A lysine on a loop of this Burkholderiales phage tail assembly protein stood at the center of the modelled site, surrounded by side chains from both chains of an antibody Fv.

Target sequence: MAKLTLKHPLVVGKTTIAHLTFREYTTAEDYLAFDKRGGVAQRIALIASMTGTDEELVKRLRGPDYRRAEKMADGLMAADEDEAGDGAGDESDTSPEDPQAAEAQKK

Starting design: VH: QVQLVQSGAEVKKPGASVKVSCKASGYTSTEPYLNWVRQAPGQGLEWMGDINLEKGKIQYDKKFQGRVTMTRDTSISTAYMELSRLRSDDTAVYYCARDGRSGNRVYGILVWGQGTTVTVSS VL: DIQMTQSPSFLSASVGDRVTITCRASQGISSFLAWYQQKPEKAPKRLIYAASTLQSGVPSRFSGSGSGTEFTLTISSLQPEDFATYYCQQEYSSLYTFGQGTKLEIK

A model of the two together, with the target as the first chain:
């Protein structure tokens, strides 16, 4: 899905956002959200990057709209995993499950 | 690069009107809002209002409502601010200024004209 | 109406000093605040937007912080060219307002 219509449009100052438009594809730039960030902060960065929306505005999404945006971002990431695995099943591409990388992010 | 070029200095008597022009040059902008801001000698910045250059929607600060009229002529990329029933305390530099934008957000004023000095004296 | 109050109104400091200017909003404005520098007989110039984001081309000795109702502009090591008047401006409302200004003079 490329467009998410917000149940609670973002209206701040002269800015009104009634929907978020996700790209139909991801780029390596979207994956920068995983650098030195985890949890909700990471997801906010992903949504912001995938939609071209300022992170400060993404932070103001009402809870239900945030959850739907998170699902769309997760869906795009899941599609990348499926397509990356269609070739030869190269397990070396699964870096987020590396225990050492996960422990480094916690520390 | 975007520039805002304003009309020249004006000297007016109390009770008159003044109309300041602001012409955009250097590119076609998609940023829709033009602000008018004034500054009396030795004083701070005072926002007067704005106009949406695409849709024509206007907002005035209530201090100026009833005396200010903001218009635009898109065919020549020019906006106007007219202030009527001038008083001596309307003596100021009048700036036009365009909002900046990044992604979906308008980030307030970024580009300023050079200013137009309006002197109101008897 | 959102009122913006700056402090101090006037500040005298030496080259190399760390200078802090504060801005207080009459209501919460999240991070929707900009800082401007105005030199004599010149139009204002934006230094910072979104409370803490440095405008392109602005020296890194300038920084902004704060959220909600209290904001600061800091010059980490004052330079002679920093003699100017500084204004904060809220963008949380579509009806913009400026602080009254802080005139910074070099001793």

Every structure and outcome here came from comparing computed predictions, with nothing measured. Binder residues are labelled heavy or light and numbered sequentially along each chain; unlabelled residues belong to the target.

Initially, target Lys14 formed salt bridges with heavy Asp50 and heavy Asp99, hydrogen bonded to heavy Asn35, and lay against heavy Tyr33, heavy Val106 and light Tyr96. Nearby, the binder reached Val12, Ile17, Leu57 and the acidic pair Asp54 and Glu56.

The first candidate, heavy Asn104Phe/light Glu91Lys, was computed to be strongly unfavorable. Heavy Asn104 in CDR-H3 had rested against Ile17, while light Glu91 in CDR-L3 had grazed Gly13. The candidate could not be placed reliably on the target, so neither the bulky ring nor the charge reversal could be singled out. The starting design remained the incumbent.

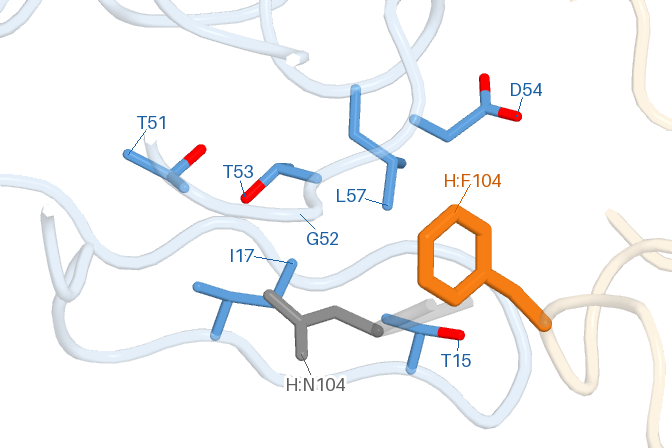
Heavy Asn104Phe overlaid on the earlier pose, with the old side chain gray, the new one orange, and target residues including Ile17 and Thr53 blue. Throughout, dashed lines are the polar contacts of just the one model drawn; only those that persist from model to model count as bonds in the text.

Heavy Gly103Tyr/light Ser94Thr left the modelled interaction about the same and was not kept. Heavy position 103 in CDR-H3 found no lasting contact even with a large ring. In CDR-L3, light Thr94 touched Lys14 as well as the original partner, Gly13, without evident benefit.

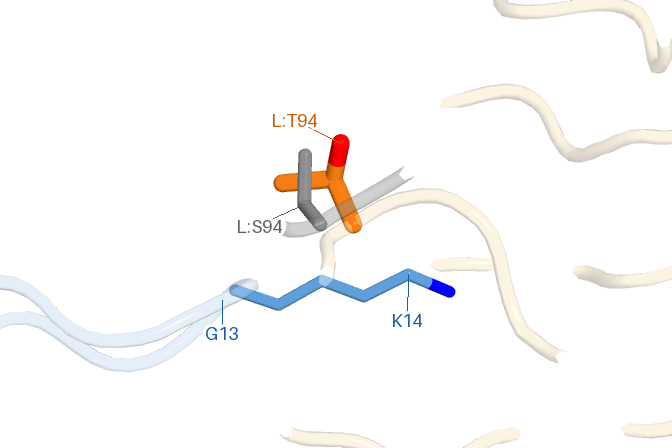
Light Ser94Thr beside Gly13 and Lys14.

Light Ser93Gln was computed to be neutral. This CDR-L3 position only brushed Gly13, and the longer amide found nothing further to hold.

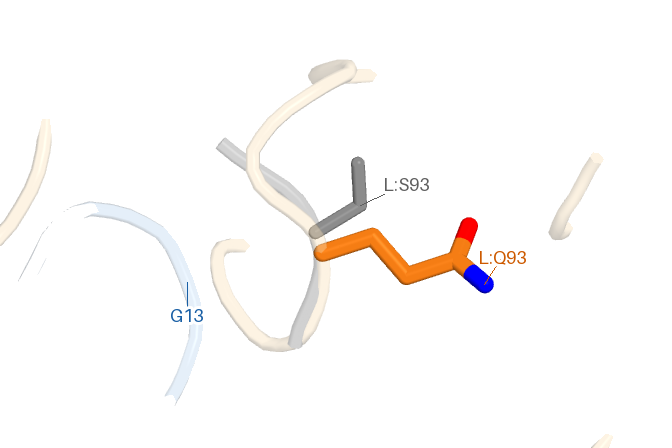
Light Ser93Gln near Gly13.

With light Ser93Thr, the prediction again hardly moved. Branching the side chain left the same marginal contact with Gly13, suggesting a peripheral position, and the serine stayed.

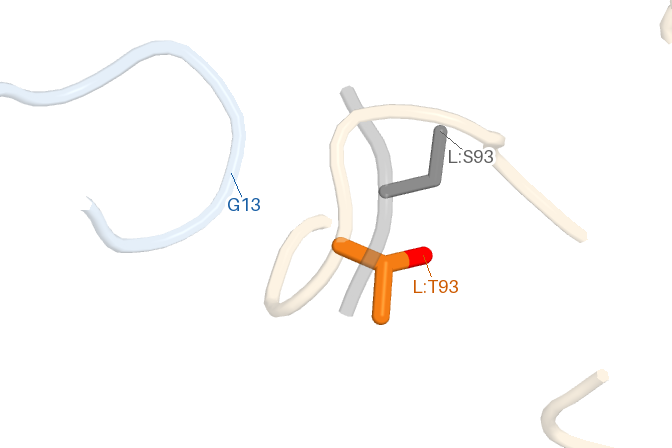
Light Ser93Thr with Gly13.

Light Ser30Ile made the modelled interaction stronger. The CDR-L1 serine had hydrogen bonded to Glu56; isoleucine instead lay across Asp54, Glu56 and Leu57. Light Tyr92 also gained packing and a hydrogen bond with Arg60. Broader coverage of this helical patch, directly or through that tyrosine, plausibly outweighed the lost bond. This candidate became the incumbent.

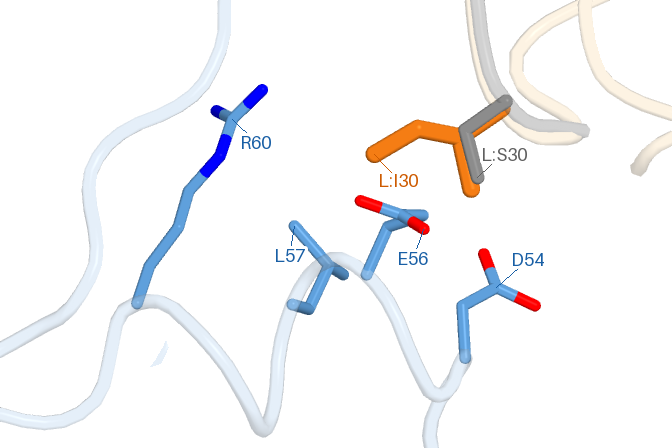
Light Ser30Ile among Asp54, Glu56, Leu57 and Arg60, with the old binder overlaid on the new pose.

Heavy Tyr33Asn/light Ile30Gly produced no appreciable computed change. Heavy Asn33 in CDR-H1 still lay against Lys14, while glycine gave up the isoleucine's packing and only skimmed Glu56 and Arg60. Heavy Arg105 lost contact with Thr15, but heavy Asn104 gained a hydrogen bond to Thr53 and light Phe32 reached Glu56. Those gains may have compensated, so isoleucine was apparently not the only workable choice. The incumbent was retained.

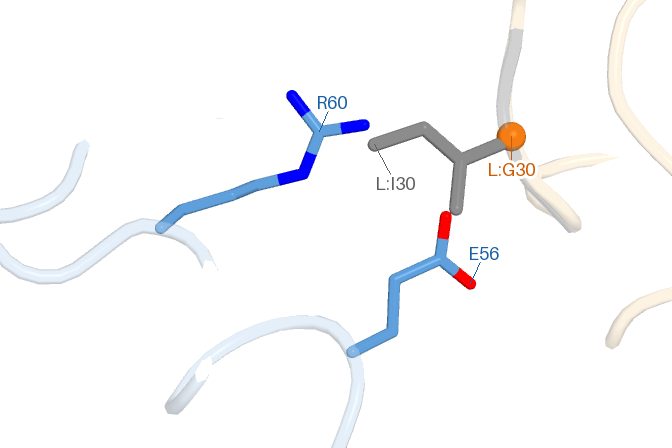
Light Ile30Gly near Glu56 and Arg60, with the old binder overlaid on the new pose.

Heavy Arg105Lys came out level with the incumbent in the model and was set aside. Lysine preserved this CDR-H3 position's contact with Thr15 but dropped the salt bridge to Asp54, suggesting that the charge pair contributed little.

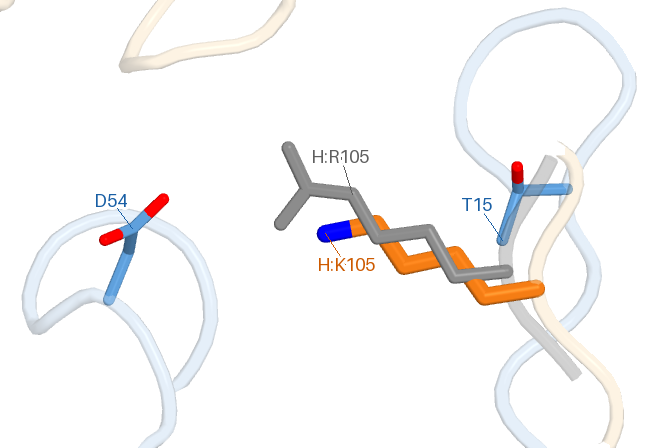
Heavy Arg105Lys with Thr15 and Asp54.

For light Phe32Leu, the modelled interaction was essentially unchanged. The CDR-L1 ring had covered Val12 and Leu57, whereas leucine scarcely reached Val12. Light Tyr92 lost its packing with Arg60, as did light Ser94 with Gly13, while heavy Arg105 picked up Ile17. The contacts did not clearly explain this tolerance. Phenylalanine stayed.

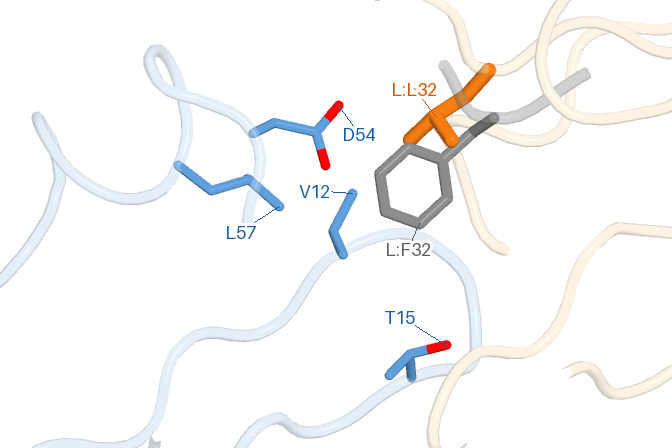
Light Phe32Leu alongside Val12, Thr15, Asp54 and Leu57.

Heavy Asn35Trp was computed to be unfavorable and was discarded. Asparagine's hydrogen bond to Lys14 disappeared, and tryptophan made no stable target contact. The binder shifted, separating heavy Asp99 and heavy Val106 from Lys14. New hydrogen bonds, from heavy Gln59 to Lys14 and from heavy Asn104 to Thr53 and the His19 backbone, did not make up the difference. The indole was probably too large for the lysine pocket.

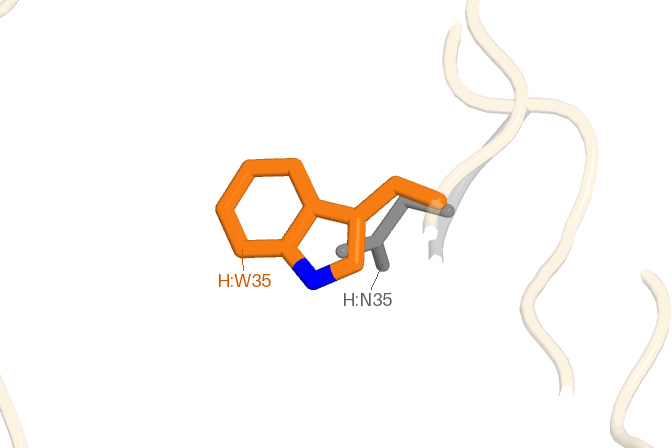
Heavy Asn35Trp, with the old binder overlaid on the new pose and no target residue near enough to draw.

Light Ile30Asn/light Phe32Tyr weakened the modelled interaction. Light Asn30 only grazed Glu56, and light Tyr32 held Val12 but not Leu57. Light Tyr92 lost its Val12 contact and its hydrogen bond to Arg60, and packing around Lys14 was rearranged. Two more polar residues may have suited this partly hydrophobic surface poorly, although their effects could not be separated. Neither was kept.

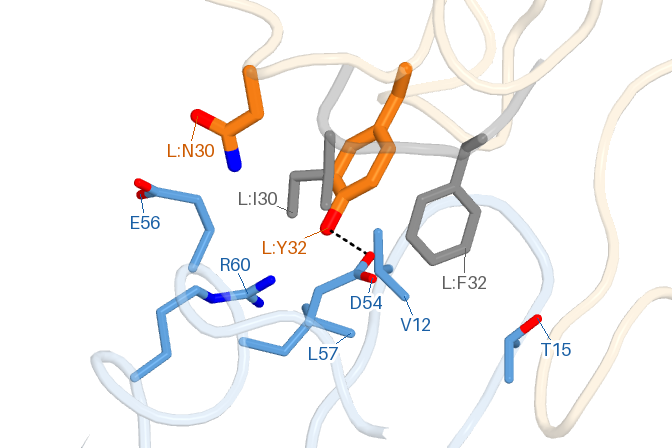
Light Ile30Asn/light Phe32Tyr near Val12, Glu56, Leu57 and Arg60.

The computed effect of light Ser31Lys was unfavorable, leaving the incumbent in place. This CDR-L1 serine had hydrogen bonded to Asp54, whereas lysine made no persistent contact. Despite its complementary charge, it was presumably too long to use the short hydroxyl's geometry.

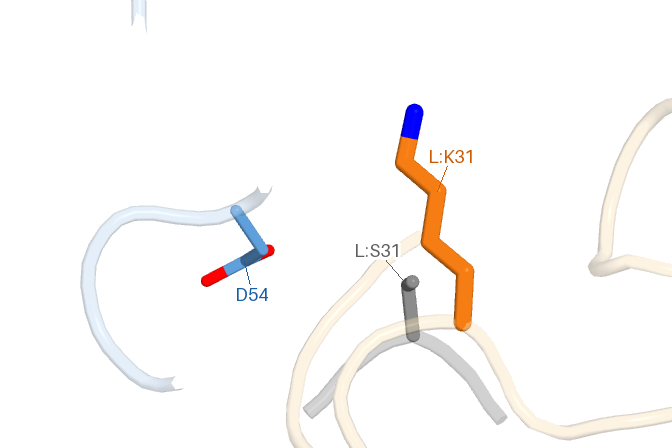
Light Ser31Lys near Asp54.

Heavy Arg105Tyr/light Ser94His was computed to be favorable and became the incumbent. Tyrosine gave up the Asp54 salt bridge, kept Thr15, and added Ile17 and Leu57. Light position 94 moved its contact from Gly13 to Lys14, and heavy Asn104 gained a hydrogen bond to the His19 backbone. An aromatic ring spanning the hydrophobic strand and helix residues offered a plausible explanation, but neither edit was tested alone.

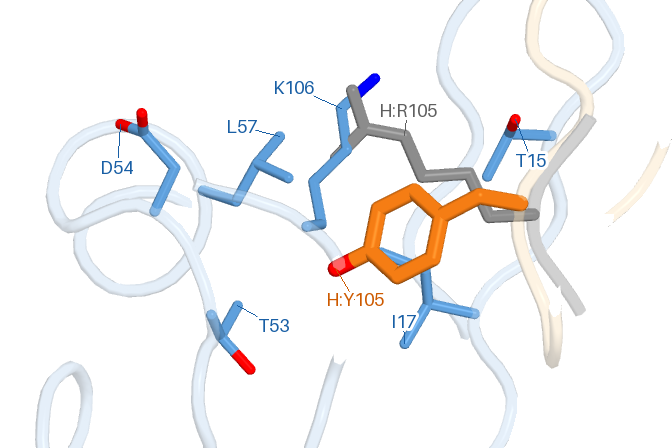
Heavy Arg105Tyr among Thr15, Ile17, Asp54 and Leu57.

With heavy Asp99Gln/heavy Tyr105Trp, the modelled interaction got much weaker. In CDR-H3, glutamine replaced the salt bridge to Lys14 with a hydrogen bond to its backbone, and tryptophan retained only Ile17. Despite some new contacts, heavy Val106 left Lys14, and heavy Asn104 lost Ile17 and its His19 backbone bond. Removing a charge from the pocket, enlarging the ring, or both could have been responsible. The pair was dropped.

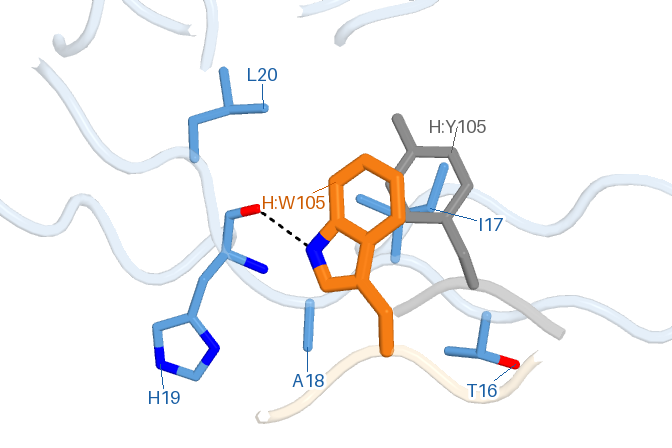
Heavy Tyr105Trp near Thr16, Ile17 and His19, with the old binder overlaid on the new pose.

Heavy Asn104Asp strengthened the modelled interaction and was carried forward. Aspartate kept the Ile17 contact and the His19 backbone bond, then added packing with Ala18 and hydrogen bonds to the Ala18 backbone and His19 side chain. A carboxylate accepts hydrogen bonds through both oxygens, which likely suited this cluster of donors with almost no change in size.

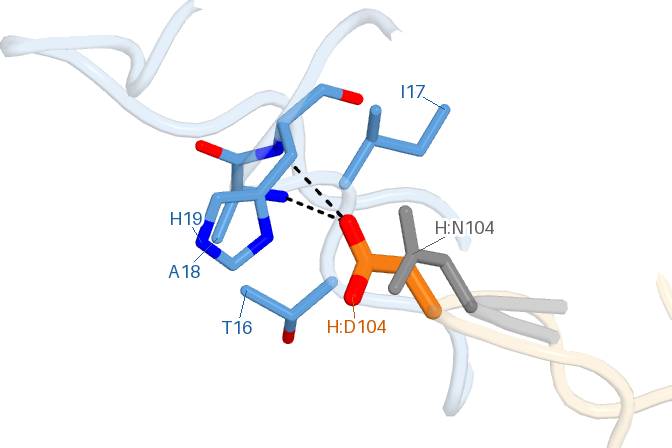
Heavy Asn104Asp beside Thr16, Ile17, Ala18 and His19.

Heavy Tyr105Leu/light Tyr96Trp was computed to be highly unfavorable and was rejected. Leucine maintained none of the tyrosine's contacts with Thr15, Ile17 and Leu57. Light Trp96 in CDR-L3 still touched Lys14, but the heavy Asp99 salt bridge vanished, and heavy Asp104 lost Ile17 and its Ala18 backbone bond. Lost aromatic coverage and crowding around the lysine were both possible causes.

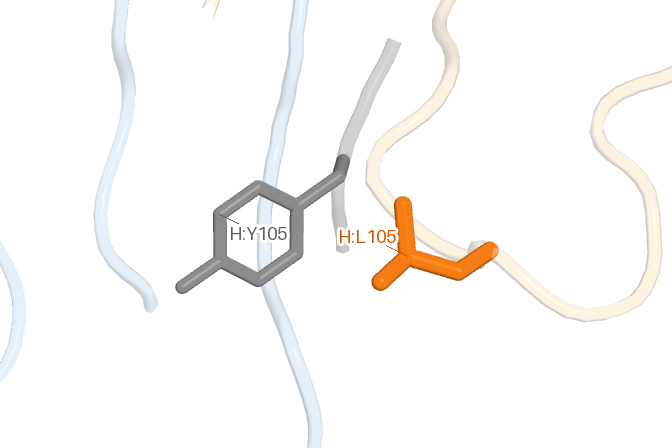
Heavy Tyr105Leu, with the old binder overlaid on the new pose and no target residue within drawing range.

The best design overall combined heavy Asn104Asp/heavy Arg105Tyr/light Ser30Ile/light Ser94His. Its modelled interaction was far stronger than the starting design's, and its interface was predicted with confidence.

Final design: VH: QVQLVQSGAEVKKPGASVKVSCKASGYTSTEPYLNWVRQAPGQGLEWMGDINLEKGKIQYDKKFQGRVTMTRDTSISTAYMELSRLRSDDTAVYYCARDGRSGDYVYGILVWGQGTTVTVSS VL: DIQMTQSPSFLSASVGDRVTITCRASQGIISFLAWYQQKPEKAPKRLIYAASTLQSGVPSRFSGSGSGTEFTLTISSLQPEDFATYYCQQEYSHLYTFGQGTKLEIK

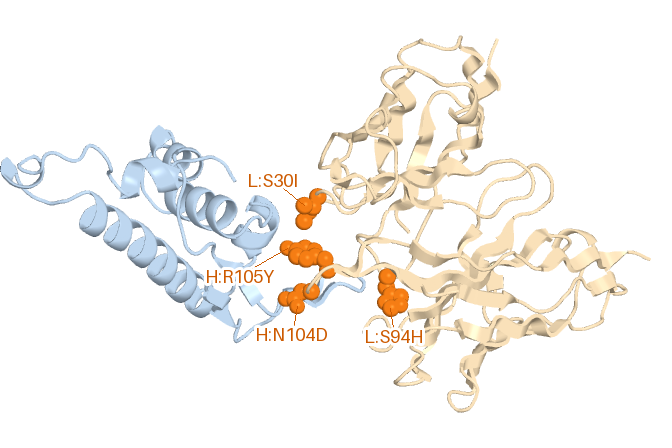
The final complex, with the target pale blue, the binder pale orange, and side chains changed from the start shown as orange spheres.

Above all, the predictions favored a snug acidic pocket for Lys14, built from heavy Asp50, heavy Asp99 and heavy Asn35 and lined by heavy Val106 and light Tyr96. Every candidate seen to lose the heavy Asp99 salt bridge fared worse. Beyond the pocket, they favored a small hydrogen bond acceptor at heavy 104 facing Ala18 and His19, and tyrosine at heavy 105 across Thr15, Ile17 and Leu57, accompanied by light His94. Along the helix, they favored hydrophobic light Ile30, a short hydroxyl at light 31, and light Tyr92 reaching Arg60. Light 93 and heavy 103 offered little leverage. The changes to avoid were added bulk or lost charge in the lysine pocket, more polar residues at light 30 and 32 together, and a long cation at light 31 merely because an acid lay nearby.